# Design review: an antibody Fv against a bacterial nucleotidyltransferase domain

The target is a bacterial polymerase beta nucleotidyltransferase domain-containing protein, possibly just one domain of it. The site spans helices, a strand and neighbouring loops, mixing hydrophobic and charged side chains.

Target sequence: MKLLSVNEREKILKDELSRIIDIIKNEYRPDKIILFGSLASGRIHEWSDVDLLIVKNTEKRPVDRIMEICRLVHPKVGIDLFVYTPAEYEILVKEKFSLIMDILSKGRVLYEKRN

Starting Fv: VH: QVQLVQSGAEVKKPGASVKVSCKASGYTFTESGISWVRQAPGQGLEWMGVIYNDGSAEYAQKLQGRVTMTTDTSTSTAYMELRSLRSDDTAVYYCARSLPTIMNVWGQGTTVTVSS VL: DIQMTQSPSSLSASVGDRVTITCRASEDVLRFLSWYQQKPGKAPKLLIYARRSRQTGVPSRFSGSGSGTDFTLTISSLQPEDFATYYCQQEFYDYTFGQGTKLEIK

Here is the predicted structure of the unmutated complex.
């Protein structure tokens, strides 16, 4: 079986991203959703995934945050999630961790809760 | 600067308990967790557990029932207590600031020796 | 518990060599894999987190790759200060470490 073309992969990923974001916004209700990786940069590969950083106030362990989102979303493509509380996110930004600095410089904020 | 400073070396007999402290400075203590990691002489690193910023803790299955991790937010200090000590608990015990996927600041280590 | 297996357990190399250390998880840990360097008598030092993100101050000759169950730390051109023991750690479930890889001067 041949791999999908870059254009076909891009459409699938964008359609899935739209579906995922709607569910996360409405059912998980995070403070922020940031898209990063190939979909944010536009450098789509045949095997590209959806990459999201999510900020959500929660008492759950890191692994359980990811599992909760996956149960809500039932992703149809590969998905890579980083889920941080607002406090954790603020430390990452304040101390300029390379992961978060790269995401902030190259990523796109898809949702931010108004306060 | 972000820093973790641990209590001094301990010598204990089998069956005793040890409580190691880890004092944080240079960051807001309540915004992250503290992991504990030990290393027996000549051996690798062994994760012991984590205490989260809400006071809840998760322990390595091997140590469940023998270890308690706590914090005192008024002094920015984490504690790890290991009970019913055995000779194979002889190790250097480290604390480390723990964010999801990141243990980037480590204490200097506390040597605990358990000998009869 | 997730078992982490490093390969090789030890290796000898010369300054300037390219070195590759692998880490295999018994279960899928996605991208939640870190690499540490430890010198004798010192606490471990974080090199790489989240599979490939370098910690501040870590030279660019260190790089991480892989996903799922198979991960690699690469040192592109060894320096004298790189002779140490290296550990991988998964951070998806219970934060277990690999058994370590001792890198020695040839």

Every structure and every verdict on binding here comes from computation, not measurement. Residues are numbered sequentially along each chain rather than by an antibody scheme. Each round mutates the best design so far, the incumbent, and is judged against it.

## CDR-L1 and the target's strand

In round 1, light-chain Arg31→Ala is predicted to be neutral for binding, and the starting design stays. Arginine forms salt bridges with target Asp51 and Asp80, whereas alanine only grazes target Phe82. Light-chain Arg51 picks up a bridge to target Asp80, which may offset the loss.

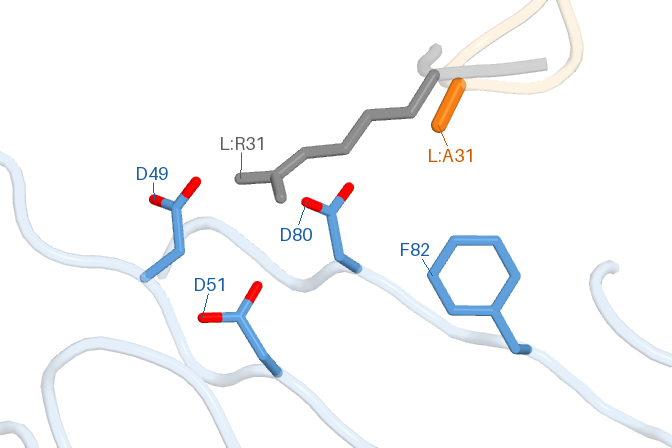
Light-chain Arg31→Ala, with the old side chain gray, the new one orange, and target Asp49, Asp51, Asp80 and Phe82 blue. The close-ups each come from a single predicted structure, whose polar contacts are dashed; the text follows the consensus of the predictions, so the two can differ.

With light-chain Arg31→Tyr in round 2, the modelled complex is likely far tighter, and this design becomes the incumbent. Tyrosine trades the salt bridges for packing against target Ile66 and Phe82 and a hydrogen bond to the backbone of target Leu81. Light-chain Phe32 also gains target Pro62 and Val63, and light-chain Phe92 reaches target Met67. Since merely removing arginine achieves nothing, the benefit probably comes from what the ring adds.

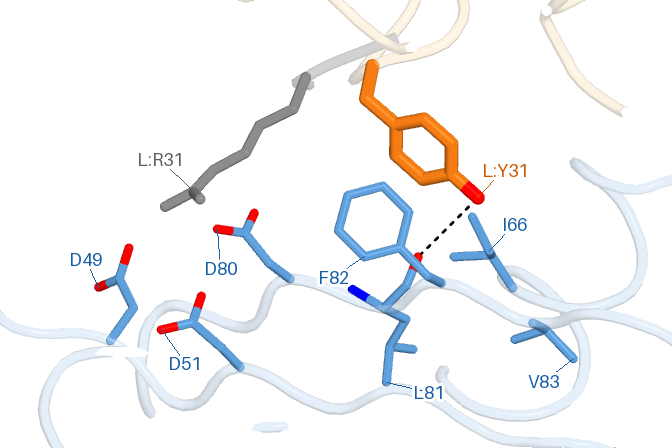
Light-chain Arg31→Tyr beside target Ile66, Asp80, Leu81 and Phe82.

## CDR-H3 and the neighbouring light-chain loops

Round 3 brings heavy-chain Pro100→Thr + light-chain Phe32→Trp: a large predicted impairment. In the incumbent, the proline sits against target Pro62, Tyr84 and Glu88, and the phenylalanine against target Pro62, Val63 and Ile66. The variant cannot be placed reliably. A loosened loop or an oversized ring could be responsible, but the two are not separated.

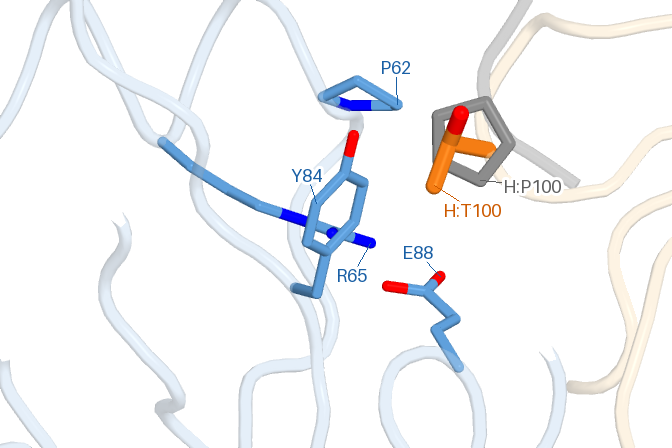
Heavy-chain Pro100→Thr with target Pro62, Arg65, Tyr84 and Glu88.

Light-chain Phe92→Tyr, in round 4, is computed to be neutral for binding and is not kept. Either ring in CDR-L3 covers target Val63 and Met67, so the hydroxyl appears to add nothing.

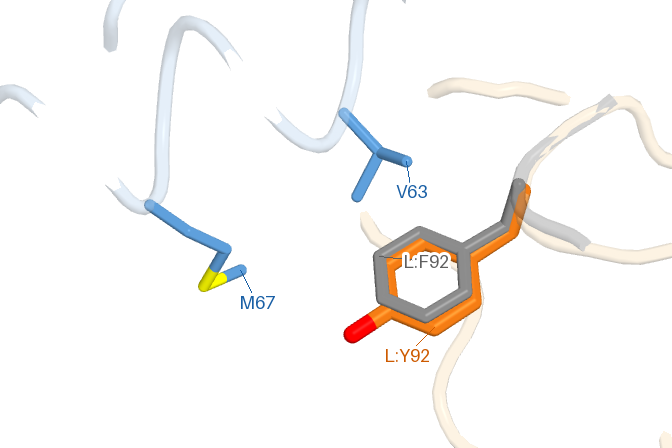
Light-chain Phe92→Tyr next to target Val63 and Met67.

The round 5 complex, bearing heavy-chain Leu99→Phe + light-chain Gln55→His, is expected to be far looser than the incumbent's. Phenylalanine retains the CDR-H3 leucine's contacts with target Glu88, Ile91 and Phe97 and adds target Leu92, while light-chain Ala50 meets target Phe82. In CDR-L2, histidine loses glutamine's faint touch on target Phe97. These contacts do not explain so large a drop.

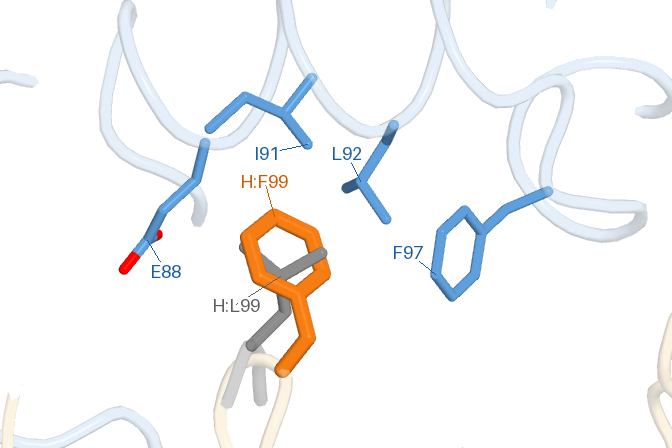
Heavy-chain Leu99→Phe among target Glu88, Ile91, Leu92 and Phe97.

Round 6 takes heavy-chain Leu99→Phe alone: probable impairment in the model, though less severe. The same new contacts appear, but heavy-chain Pro100 loses target Glu88, heavy-chain Asn104 loses target Phe97, and heavy-chain Glu31 nears the like-charged target Glu95. The larger ring seems to displace its neighbours. The gap between this round and the previous one suggests that light-chain Gln55→His adds a cost, and neither mutation is kept.

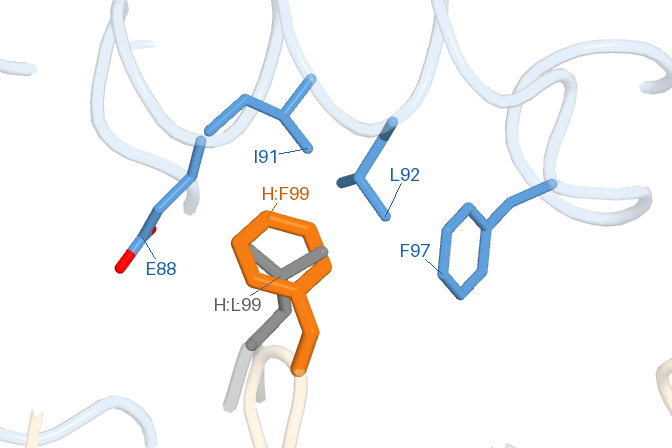
Heavy-chain Leu99→Phe on its own, with target Glu88, Ile91, Leu92 and Phe97.

In round 7, heavy-chain Thr101→Asp is predicted to be strongly unfavorable for binding. The threonine has no consistent target contact, yet the variant finds no dependable binding mode. Lost contacts at this position cannot account for that.

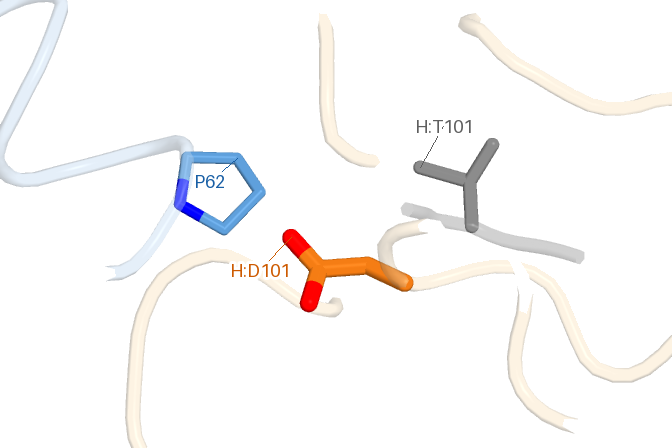
Heavy-chain Thr101→Asp near target Pro62.

With heavy-chain Pro100→Phe in round 8, the modelled complex is likely looser than the incumbent's. The new ring keeps target Tyr84 and Glu88 but exchanges target Pro62 for Leu92. Heavy-chain Leu99 comes off target Glu88, and heavy-chain Asn104 off target Phe97. Proline's compact, rigid ring may hold CDR-H3 in a shape that suits this surface.

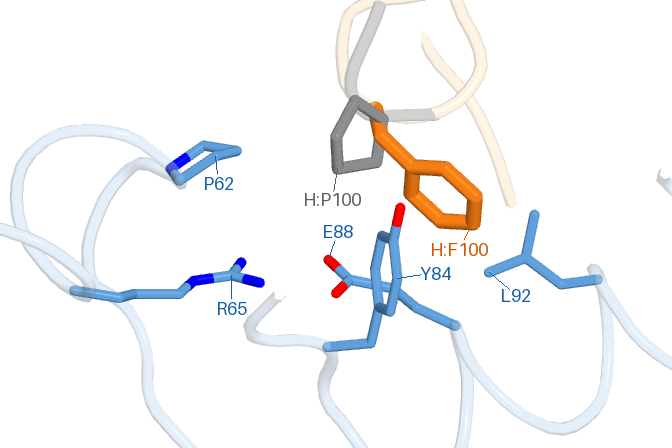
Heavy-chain Pro100→Phe with target Pro62, Tyr84, Glu88 and Leu92.

## Around target Phe82, Ile91 and Phe97

Round 9 makes light-chain Tyr31→His: a predicted improvement, and the new incumbent. Histidine stays against target Phe82 but gives up target Ile66 and the hydrogen bond to target Leu81, while light-chain Ala50 gains target Phe82. A smaller ring may let the light chain settle closer. However, that alanine contact also appears in poorer variants, so the contacts explain the gain only partly.

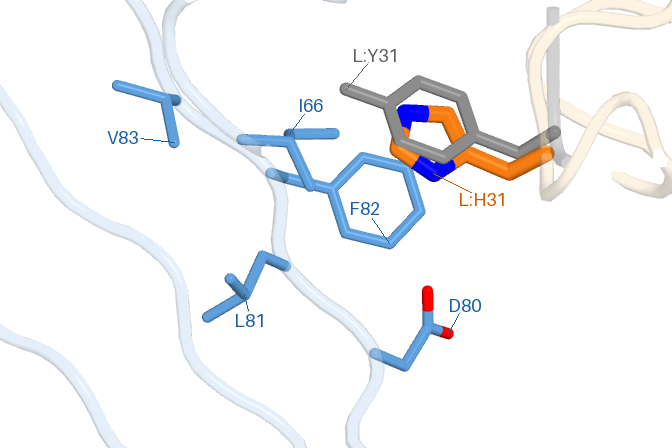
Light-chain Tyr31→His beside target Ile66, Asp80, Leu81 and Phe82.

Light-chain His31→Phe + Tyr49→His, in round 10, is computed to be highly unfavorable for binding. The incumbent's framework tyrosine lies against target Phe97 and Leu99 and hydrogen-bonds to target Ser98 and to the backbone of target Ser98 and Leu99. With both it and the histidine on target Phe82 replaced, no trustworthy placement emerges. Neither mutation can be blamed alone.

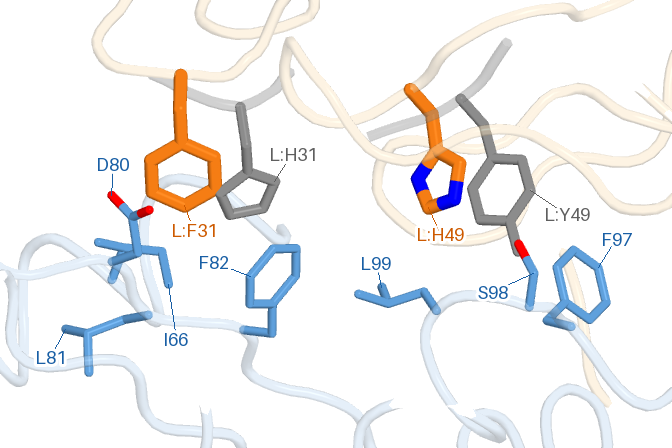
Light-chain His31→Phe + Tyr49→His with target Ile66, Phe82, Phe97, Ser98 and Leu99.

The round 11 complex, bearing heavy-chain Glu31→Asp, is expected to be little different from the incumbent's, so glutamate stays. Either acid in CDR-H1 touches target Ala87 and Ile91, and shortening the side chain leaves the negative charge close to target Glu90.

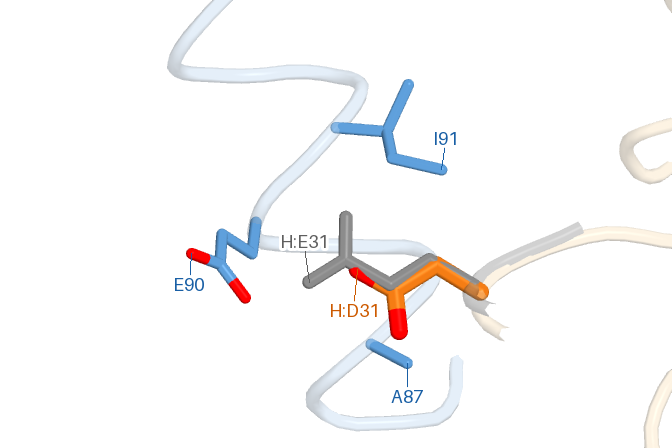
Heavy-chain Glu31→Asp near target Ala87, Glu90 and Ile91.

Round 12 tries light-chain Tyr49→Arg: severe impairment, by prediction. The Fv no longer docks convincingly. A flexible, charged side chain probably cannot reproduce tyrosine's combination of flat packing and hydrogen bonds along target Phe97, Ser98 and Leu99.

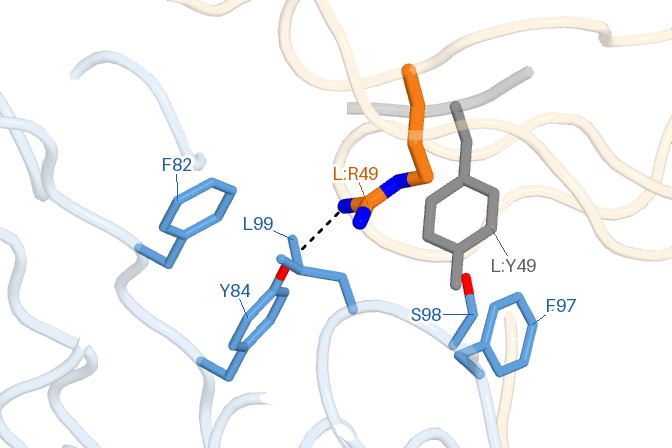
Light-chain Tyr49→Arg with target Phe82, Tyr84, Phe97, Ser98 and Leu99.

In round 13, heavy-chain Leu99→Glu + light-chain His31→Tyr is predicted to be very unfavorable for binding, and the arrangement of the complex is uncertain. The tyrosine simply restores the round 2 light chain, which docks against target Phe82, so suspicion falls on the glutamate. It puts a charge where leucine meets the target's hydrophobic Ile91 and Phe97 and acidic Glu88.

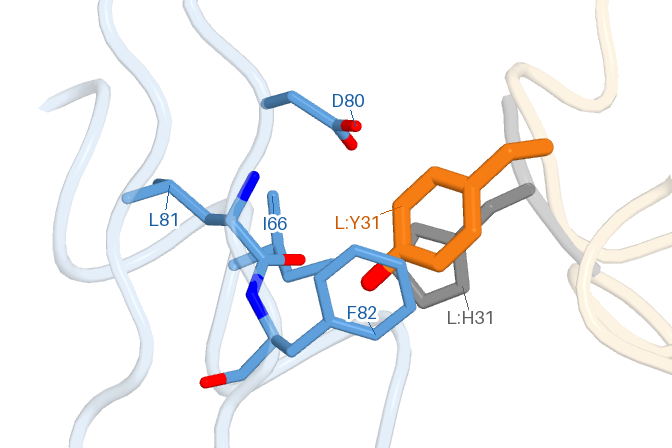
Light-chain His31→Tyr, laid onto the earlier design's pose, with target Ile66, Asp80, Leu81 and Phe82.

## Target Arg61, Tyr84 and the rim

With heavy-chain Glu58→Asp + Thr101→Asp in round 14, the modelled complex is likely tighter, and both mutations pass into the incumbent. In CDR-H2, Asp58 keeps glutamate's salt bridge to target Arg61, while heavy-chain Tyr52 takes over the packing against that arginine. Heavy-chain Asp101 hydrogen-bonds to target Tyr84, where threonine had no lasting partner. Light-chain Leu30 gains target Ile66, and light-chain His31 bonds to the backbone of target Leu81. Against this, heavy-chain Glu31 loses target Ala87 and heavy-chain Leu99 loses target Glu88.

The same Thr101→Asp fares very badly in round 7, so its effect seems to depend on context. That context could be heavy-chain Asp58, light-chain His31 or both, and the credit here belongs to the two mutations together.

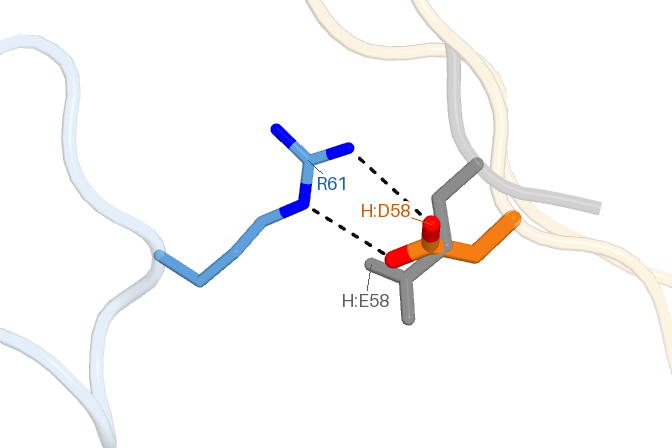
Heavy-chain Glu58→Asp facing target Arg61.

Round 15 brings heavy-chain Tyr27→Phe: a probable wash in the model, and not kept. Either ring in CDR-H1 only brushes target Glu95. The bond from heavy-chain Asp101 to target Tyr84 disappears without evident cost.

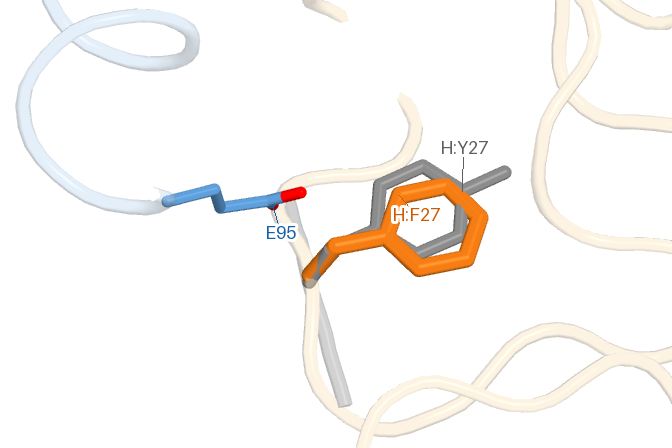
Heavy-chain Tyr27→Phe near target Glu95.

Light-chain Arg54→Pro, in round 16, is computed to be neutral for binding, and the incumbent stands. This CDR-L2 residue hydrogen-bonds to target Ser98 through its backbone, which proline preserves while adding packing on the serine. Heavy-chain Asp101 again loses target Tyr84, suggesting that this bond contributes little.

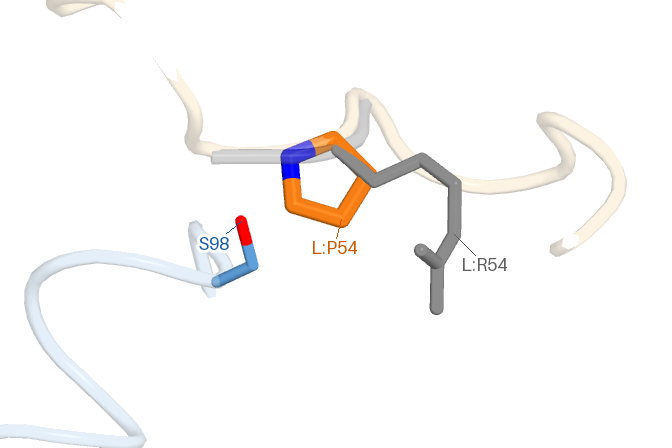
Light-chain Arg54→Pro beside target Ser98.

The round 17 complex, bearing light-chain Tyr93→Lys, is expected to be about as tight as the incumbent's, so tyrosine stays. Lysine abandons this CDR-L3 position's contact with target Val63, while heavy-chain Glu31 regains target Ala87. The ring may be dispensable because light-chain Phe32 and Phe92 also cover that valine.

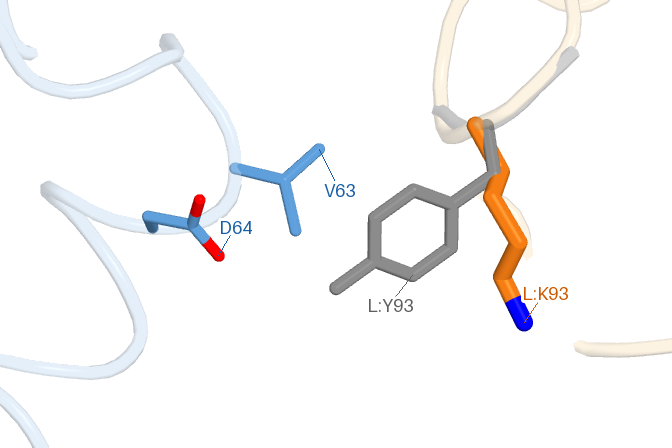
Light-chain Tyr93→Lys with target Val63 and Asp64.

## The whole interface

The best design is the round 14 incumbent, carrying light-chain Arg31→His + heavy-chain Glu58→Asp + heavy-chain Thr101→Asp. It is predicted to bind far better than the starting Fv, and its interface is modelled with confidence.

Final Fv: VH: QVQLVQSGAEVKKPGASVKVSCKASGYTFTESGISWVRQAPGQGLEWMGVIYNDGSADYAQKLQGRVTMTTDTSTSTAYMELRSLRSDDTAVYYCARSLPDIMNVWGQGTTVTVSS VL: DIQMTQSPSSLSASVGDRVTITCRASEDVLHFLSWYQQKPGKAPKLLIYARRSRQTGVPSRFSGSGSGTDFTLTISSLQPEDFATYYCQQEFYDYTFGQGTKLEIK

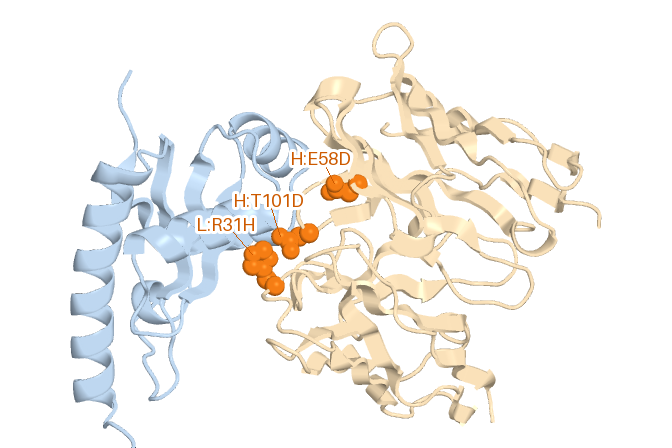
The whole final complex, with the target pale blue, the binder pale orange, and side chains that differ from the start as orange spheres.

The predictions favor a ring that can hydrogen-bond at light-chain position 31, against target Phe82 and the Leu81 backbone. Histidine does best, followed by tyrosine, with arginine and alanine far behind. They also favor keeping light-chain Tyr49 on the target's Phe97 to Leu99 stretch, and the compact, nonpolar heavy-chain Leu99 and Pro100 against target Pro62, Tyr84, Ile91 and Phe97. Heavy-chain Asp58, bridging to target Arg61, and heavy-chain Asp101 are supported only as a pair, alongside light-chain His31. Light-chain Phe32 is prudent to retain, although it is never changed alone.

Heavy-chain positions 27 and 31 and light-chain positions 54, 92 and 93 accept the substitutions tried without predicted gain. The predictions argue against phenylalanine's bulk at heavy-chain 99 or 100, an acid at heavy-chain 99, arginine at light-chain 49 and probably histidine at light-chain 55.